The target is an SH3b domain-containing protein from Streptomyces.

Target sequence: MMSRLRRLAGTAAAAAVVTGTMGASPAAAAAPPELPAAVQGMCSGTATDRVEVVVDKGYIRTGYYQSTSVVKTVYRGASLAFFDSVRNKYGNEWFKVQYSNRTNDWCGWIYTGSVW

Starting binder: VAEIFGDEELSDEEIREHLRYFRRLYRKKRRKMRREGGGSELKRRLMQATRDIIRFYRRELRERRRARAAR

The two are predicted to dock like this:
Amino acid sequence: MMSRLRRLAGTAAAAAVVTGTMGASPAAAAAPPELPAAVQGMCSGTATDRVEVVVDKGYIRTGYYQSTSVVKTVYRGASLAFFDSVRNKYGNEWFKVQYSNRTNDWCGWIYTGSVW
Amino acid sequence: VAEIFGDEELSDEEIREHLRYFRRLYRKKRRKMRREGGGSELKRRLMQATRDIIRFYRRELRERRRARAAR
């Protein structure tokens, strides 16, 4: 089962590189513990719901197109805070979401086929 | 949905496996929503996205069969 879904979660996932993220958190955010350049930070606004990753690998991206860079790779079972939705020019709906662990937050866009 | 899946070269069997997975996922989640008193607008959108994925893979298999039959 797991191997069947890796291609739906974006086979271009070689972009699991989070370096060079230019979020709204400039050098001041560089004071955090260990990975300041990799941290994109929190979404602005208020989360209104949560979704769960239902594919083996989900990709939180910088934009709402498959061609945009990956901010963070998330795995089946991960819980994401939902902030907003958009339908891109191909008619595909994407969610603005935040993934958090004890140390970091990542904000970006995930394809709705990857979540529930 | 073409933009999401247009770059991948999947075999017919891999596509069928994806179809089985997403159909099971859709049924499981729909059943869960009904037990919880229906779904939010968010969950209804997610149901539509899952149906779109299923339609995409069905179309891909159909187009491959037509291409092989064109003589």
């Amino acid at each position: 089962m797991m191997s069947r879904l890796r291609r739906l979660a974006g086979t271009a996932a070689a972009a699991a590189v989070v370096t060079g993220t230019m979020g709204a958190s400039p050098a001041a955010a560089a004071a955090p513990p260990e990975l300041p350049a990799a941290v994109q930070g929190m979404c602005s606004g208020t989360a209104t719901d949560r979704v769960e990753v239902v594919v083996d690998k989900g990709y939180i991206r910088t934009g709402y197109y498959q061609s945009t860079s990956v901010v963070k790779t998330v795995y089946r079972g991960a819980s994401l805070a939902f902030f907003d939705s958009v339908r891109n020019k191909y008619g595909n709906e994407w969610f603005k979401v935040q993934y958090s662990n004890r140390t970091n937050d990542w904000c970006g866009w995930i394809y709705t086929g990857s979540v529930w | 949905v073409a933009e999401i899946f247009g770059d991948e070269e999947l075999s017919d069997e891999e596509i069928r496996e994806h179809l089985r997975y997403f159909r099971r996922l859709y049924r499981k989640k729909r059943r869960k929503m009904r037990r919880e008193g229906g779904g939010s607008e968010l969950k209804r959108r997610l149901m539509q996205a899952t149906r779109d994925i299923i339609r995409f893979y069905r179309r891909e298999l159909r187009e491959r069969r037509r291409a092989r039959a064109a003589r």

All structures and binding changes described here are computational predictions, not experimental observations.

## Mutant 1

Y21F/R24E/K29M appears, in the model, to impair binding. The binder's first helix loses a hydroxyl and two positive charges and gains a negative one. Neither this mutant nor the start docks reliably, so contacts cannot explain the decline. The start remains the incumbent.

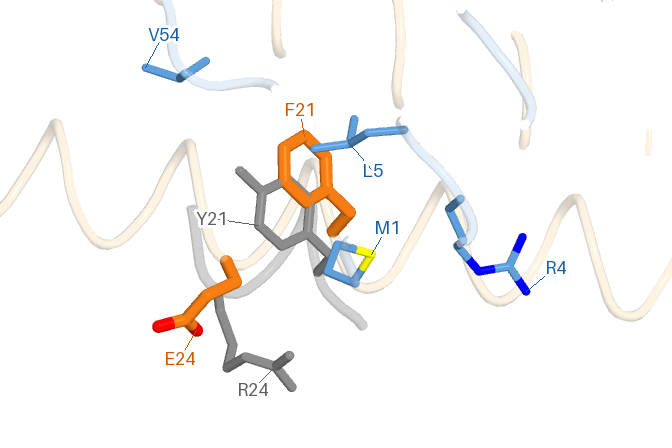
Y21F and R24E near target Met1, Arg4, Leu5 and Val54, with old side chains gray, new ones orange and target residues blue. In every panel, a dashed line is a polar contact in that particular model; only those that persist from model to model count as bonds in the text.

## Mutant 2

In silico, the affinity of F22N/K29V declines relative to the incumbent. Asparagine and valine are both poor helix formers and might destabilize helix 1, but there is still no trustworthy complex to inspect. Both edits are dropped.

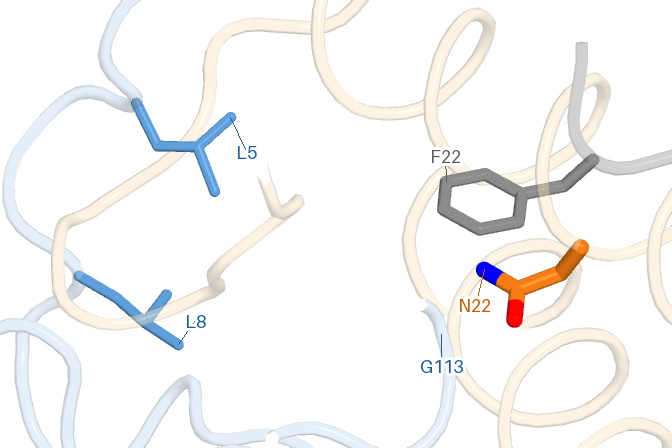
F22N near target Leu5, Leu8 and Gly113.

## Mutant 3

The binder bearing G6P/K29R/I53S is predicted to stick to the target better than the incumbent, and a defined binding mode emerges. Arg29 in helix 1 hydrogen-bonds to the backbone of target Thr112 and Val115 and rests against target Trp116. Arginine's branched guanidinium can bridge carbonyls more readily than lysine's single amine, which may anchor the helix.

Pro6, in the binder's N-terminal loop, grazes target Gln66 and Asn92, while Ser53 in helix 2 brushes target Arg87, Gly91 and Asn92. The three effects cannot be separated, and all three edits carry forward.

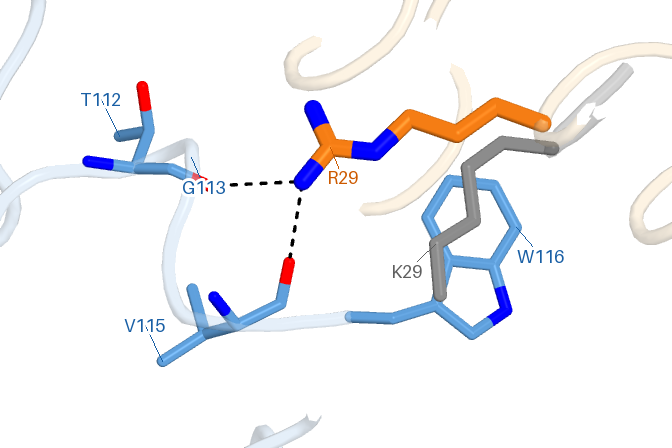
K29R with target Thr112, Val115 and Trp116, the old binder overlaid on the new pose.

## Mutant 4

When D7M/R29L is introduced into the incumbent, predicted binding weakens and the docking becomes uncertain. In the incumbent, loop residue Asp7 hydrogen-bonds to target Asn88, Asn92 and the Gln66 backbone. Methionine is ill suited to those bonds, and leucine cannot make those of binder Arg29. Either loss could be responsible, and neither edit is kept.

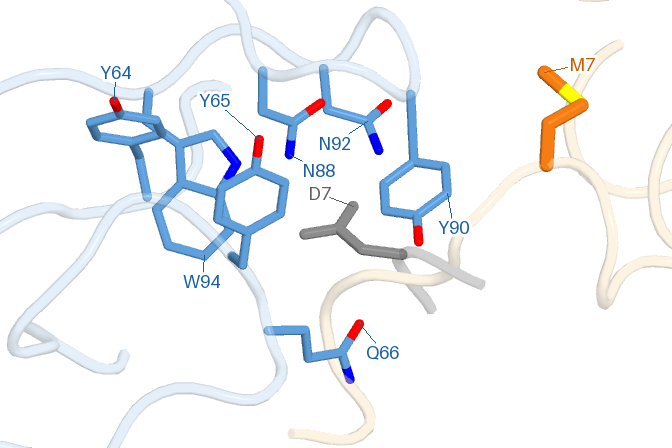
D7M overlaid on the earlier pose, near target Gln66, Asn88, Tyr90 and Asn92.

## Mutant 5

R29I/K32M, within the binding region of helix 1, strongly disfavors modelled binding. Binder Arg29 and Lys32 both lie against target Trp116, whereas the mutant has no reliable placement. Hydrophobic replacements might suit an indole ring, but they give up Arg29's hydrogen bonds and any cation–π attraction. The incumbent stands.

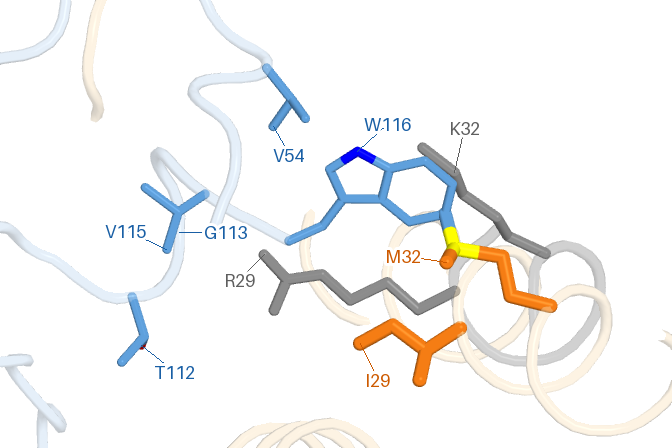
R29I and K32M near target Val54, Thr112, Val115 and Trp116.

## Mutant 6

K32A/L42D appears to impair predicted binding severely, leaving no dependable complex. Leu42 in helix 2 of the incumbent sits on target Asp49, Val51, Phe82 and Phe95. Aspartate would push a charge into this largely hydrophobic patch, beside another carboxylate. Binder Ala32 may also be too short to reach target Trp116. The pair is discarded.

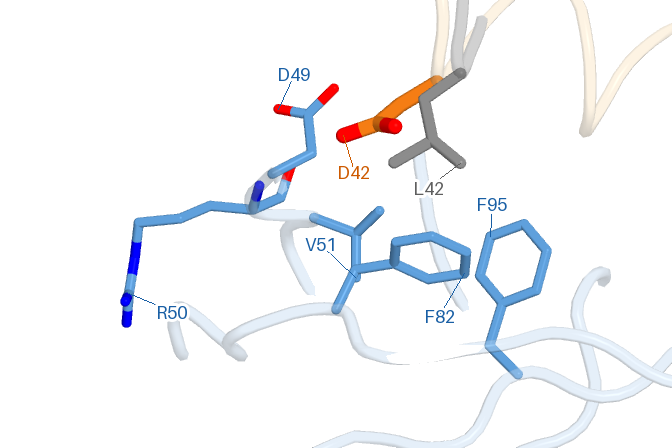
L42D overlaid on the earlier pose, near target Asp49, Val51, Phe82 and Phe95.

## Mutant 7

In silico, the affinity of I4E/K32R/L42I improves over the incumbent. Binder Ile4 offers only a main-chain hydrogen bond to target Gln66, while Glu4 forms a salt bridge with target Arg61 and leans on Tyr111.

Binder Arg32 keeps the contact with target Trp116, Ile42 occupies the same patch as leucine, and Leu46 now reaches target Val115. The new charge pair is a plausible contributor, though it is not tested alone. This mutant becomes the incumbent.

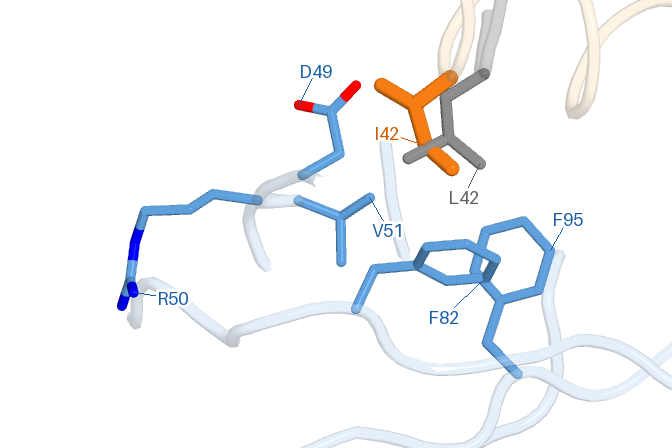
L42I against target Asp49, Val51, Phe82 and Phe95.

## Mutant 8

The binder bearing E4I/R29L/S53N is expected to hold the target far worse than the incumbent, and it cannot be placed with confidence. It gives up Glu4's salt bridge and Arg29's hydrogen bonds, and replaces Ser53, which by now bonds to target Arg87 and the Gly91 backbone. Ile4 is compatible with docking in mutant 3, so the other two edits seem likelier causes of the lost pose. None is retained.

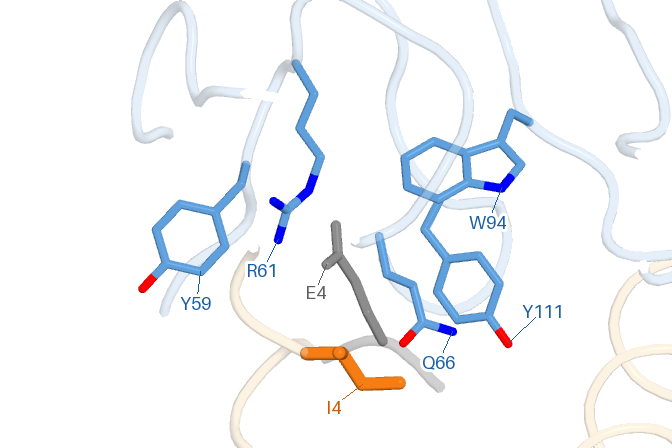
E4I near target Arg61, Gln66 and Tyr111.

## Mutant 9

When R32K is introduced into the incumbent, computed binding is essentially unchanged. Lysine lies against target Trp116 as arginine does, suggesting that either long, positive side chain serves. A hydrogen bond from binder Arg45 to target Ser85 disappears at no evident cost. The incumbent keeps Arg32.

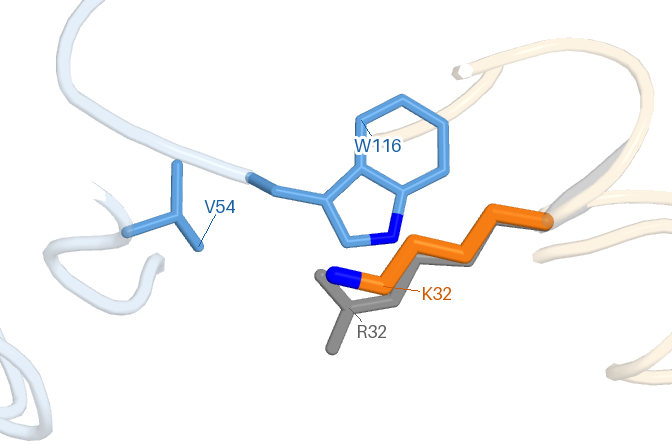
R32K beside target Val54 and Trp116.

## Mutant 10

R29P/I42L/R51E, within the two binding helices, heavily disfavors predicted binding, and no clear binding mode survives. Binder Leu42 is tolerated in mutant 3, and Arg51 has no lasting target contact. Suspicion therefore falls on Pro29, which removes the arginine's hydrogen bonds and may kink helix 1. The edits are dropped.

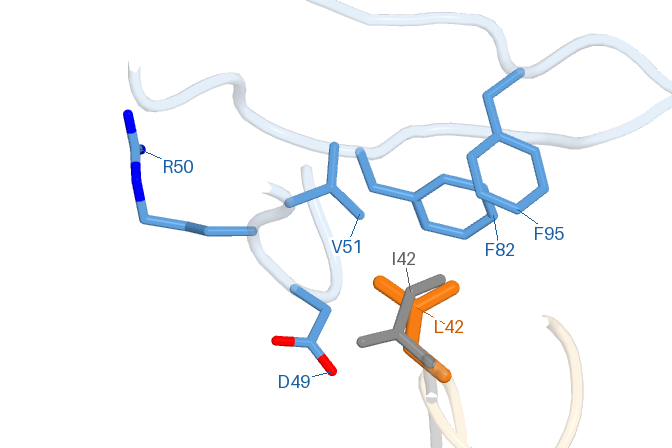
I42L near target Asp49, Val51, Phe82 and Phe95.

## Mutant 11

D7H/R29T appears, by computation, to impair binding greatly, and the docking is again unresolved. Histidine may not fit binder Asp7's polar network with target Asn88 and Asn92, and threonine is probably too short to reach the target backbone from position 29. The incumbent is unchanged.

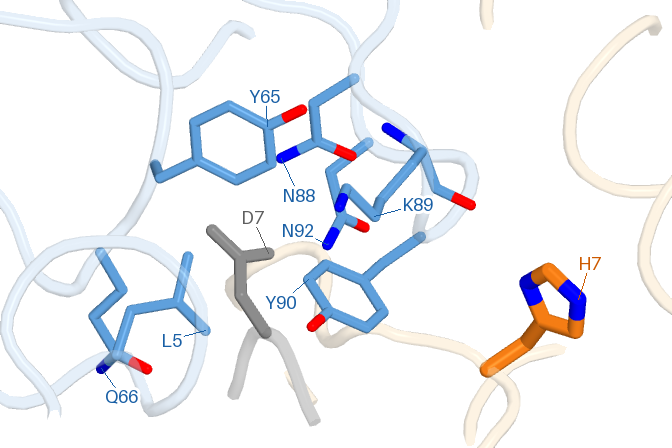
D7H overlaid on the earlier pose, near target Gln66, Asn88, Tyr90 and Asn92.

## Mutant 12

In silico, the affinity of D7F/R29I/A49D/D52Y falls far below the incumbent's, with no credible pose. The binder again loses Asp7 and Arg29 together. In helix 2, Ala49 sits against target Glu93, so an aspartate there risks repulsion. Tyr52 removes a negative charge near that same glutamate but adds bulk beside target Arg87. The effects are confounded, and all four edits are discarded.

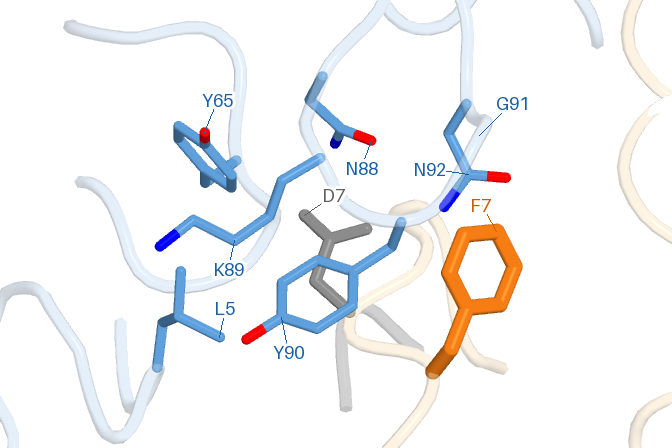
D7F overlaid on the earlier pose, near target Tyr65, Asn88, Tyr90 and Asn92.

## Mutant 13

The binder bearing D7I is predicted to stick better than the incumbent. Ile7 itself makes no persistent target contact. Instead, the binder shifts and its Glu4 takes over Asp7's hydrogen bonds to target Asn88, Asn92 and the Gln66 backbone. This site seems to favor a carboxylate, perhaps more comfortably delivered from position 4.

Since binder Asp7 is dispensable, losing Arg29 becomes the likelier common problem in mutants 4, 11 and 12. D7I carries forward.

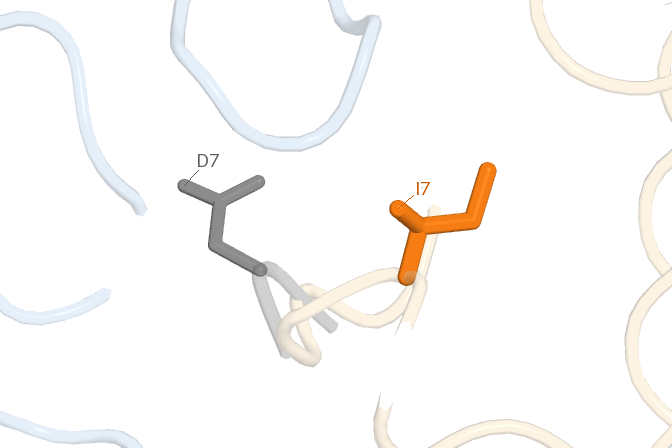
D7I, with the old binder overlaid on the new pose and no target residue near enough to draw.

## Mutant 14

When P6H/F22W/R24Y/E36L is introduced into the incumbent, modelled binding weakens sharply. Binder His6 adds a hydrogen bond to target Tyr90, and Trp22 meets target Tyr111 and Gly113 in place of Phe22's contact with Met2. Binder position 24 stays clear of the target, while Leu36 loses Glu36's hydrogen bond and packing with target Trp116.

The binder moves. Its Glu3 gains a salt bridge to target Arg61, but Glu4 loses bonds to target Asn92 and Trp94, and Leu46 leaves target Val115. The losses presumably outweigh the gains, and the incumbent stays.

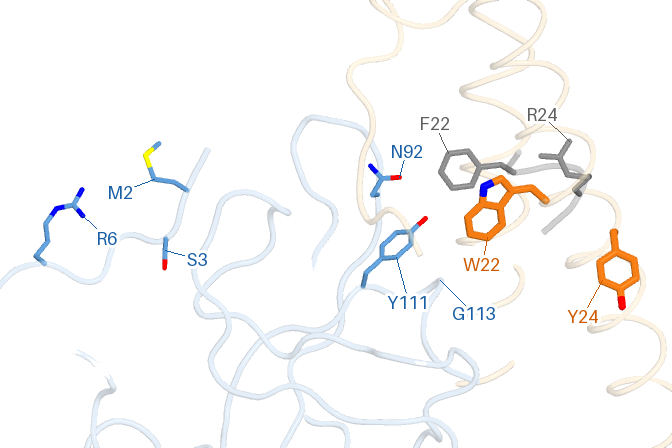
F22W and R24Y with target Met2, Tyr111 and Gly113.

## Mutant 15

E4S/Y21H, within the binding region, strongly disfavors computed binding. Binder Glu4 hydrogen-bonds to target Gln66, Asn88, Asn92 and Trp94, but the short, neutral Ser4 merely rests on Tyr90. Binder His21 trades tyrosine's packing against target Met1 and Met2 for a hydrogen bond to Tyr111.

As the pose changes, binder Ala49, Asp52 and Ser53 all lose their bonds to target Arg87. Removing the loop's carboxylate may unsettle the wider interface, though Y21H could share the blame. Neither edit is kept.

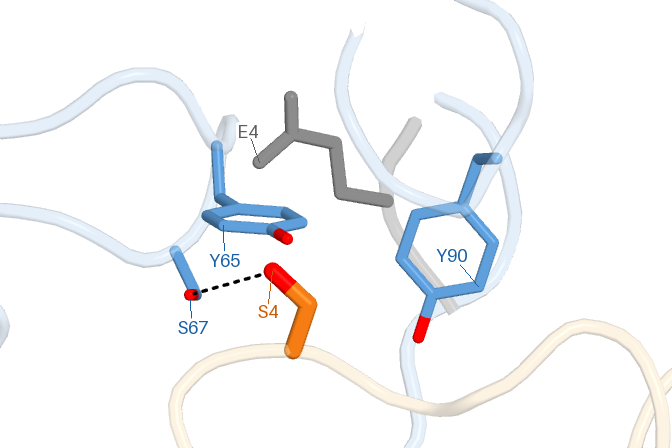
E4S near target Tyr65, Ser67 and Tyr90, the old binder overlaid on the new pose.

## Mutant 16

E4A/F5Y/A49K appears to impair predicted binding drastically, and the binder no longer docks convincingly. Alanine cannot sustain Glu4's network, a loss shared with mutant 15. Binder Phe5 only skims target Tyr90, so it has little contact to lose. Binder Lys49 could pair with target Glu93 but may be too large for alanine's place. The incumbent stands.

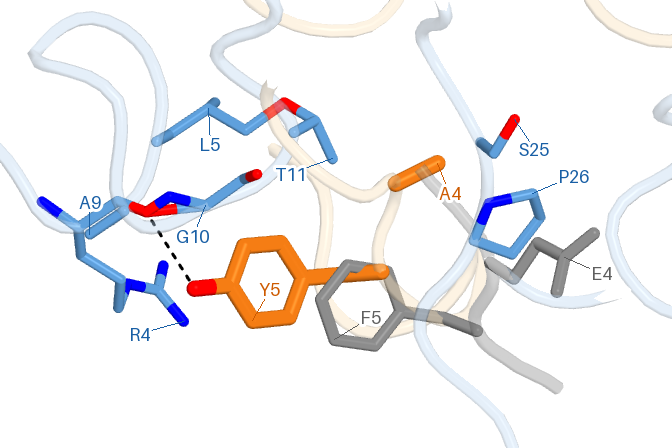
E4A and F5Y with target Arg4, Leu5, Ala9 and Pro26.

## Mutant 17

In silico, the affinity of E8D/M47V/D52G/F56S improves over the incumbent. In helix 2, Val47 settles against target Trp116, which methionine only grazes. Gly52 gives up a salt bridge to target Arg87 but may relieve repulsion from Glu93. Ser56 replaces phenylalanine's packing on target Tyr90 and Gly91 with a hydrogen bond to the Tyr90 backbone. In the loop, Asp8 just reaches that tyrosine, whereas Glu8 has no stable partner.

The binder shifts, pairing its Glu3 with target Arg61 while Ala49 and Ser53 lose their bonds to target Arg87. No single edit can be credited, and all four carry forward.

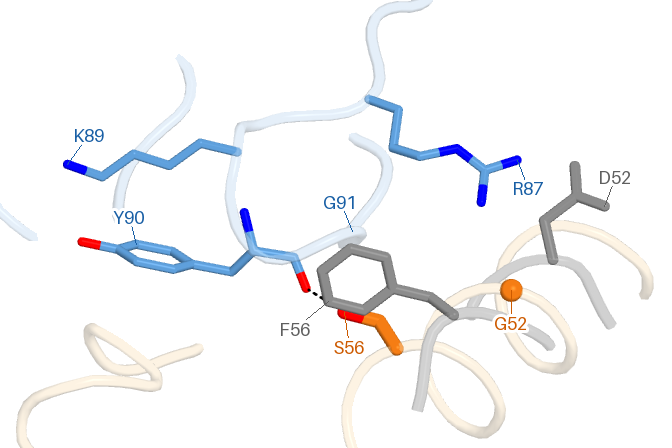
F56S and D52G near target Arg87, Lys89, Tyr90 and Gly91.

## Mutant 18

The binder bearing H18A/R71A is expected to stick better than the incumbent. Neither position 18 in helix 1 nor position 71 at the C terminus holds a target contact, before or after. Elsewhere, binder Asp8 gains a salt bridge to target Lys89 and a hydrogen bond to Tyr90, and binder Tyr57 packs against target Asn92. The effect seems indirect, and the contacts do not reveal how it arises. Both edits are kept.

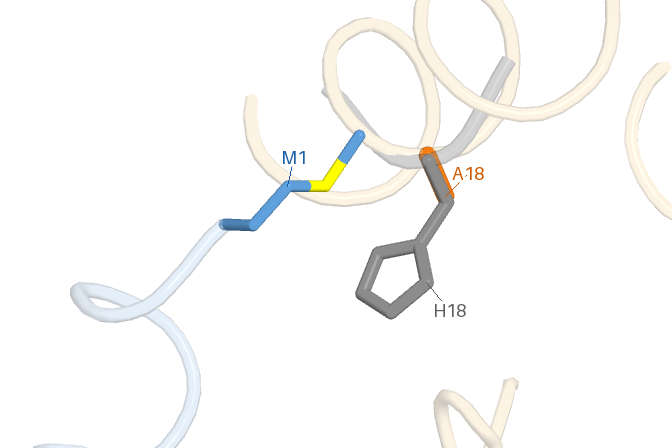
H18A near target Met1, the old binder overlaid on the new pose.

## Final design

Mutant 18 is the best design overall and is predicted to bind far better than the start, with a confidently modelled interface.

Final sequence: VAEEFPIDELSDEEIREALRYFRRLYRKRRRRMRREGGGSEIKRRLVQATRGSIRSYRRELRERRRARAAA

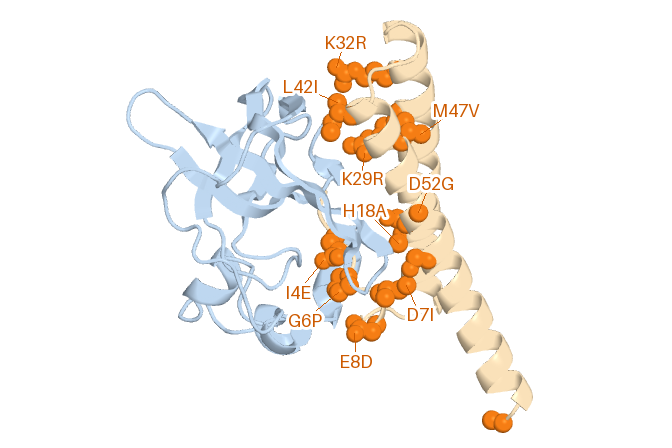
The whole final complex, with the target pale blue, the binder pale orange and side chains that differ from the start as orange spheres.

## What this target wants

The predictions favor two polar anchors. One is arginine at binder position 29, bonding to the backbone of target Thr112 and Val115. Every mutant that replaces it fares worse, although none changes it alone. The other is a loop carboxylate at target Asn88 and Asn92, best supplied here by Glu4. Nearby, binder Glu3 and Asp8 complement target Arg61 and Lys89.

Favored designs also surround target Trp116, using binder Arg29, arginine or lysine at 32, a hydrogen-bonding Glu36, and hydrophobic Met33, Leu46 and Val47. Isoleucine or leucine at binder position 42 covers target Phe82 and Phe95. Farther along helix 2, small residues (Ala49, Gly52, Ser53 and Ser56) suit the target stretch from Arg87 to Glu93.

The predictions argue against shortening binder Arg29 or Glu4, placing charge at 42 or 49, or putting proline at 29 in helix 1. These cautions all come from mutants with several edits, so each remains an inference.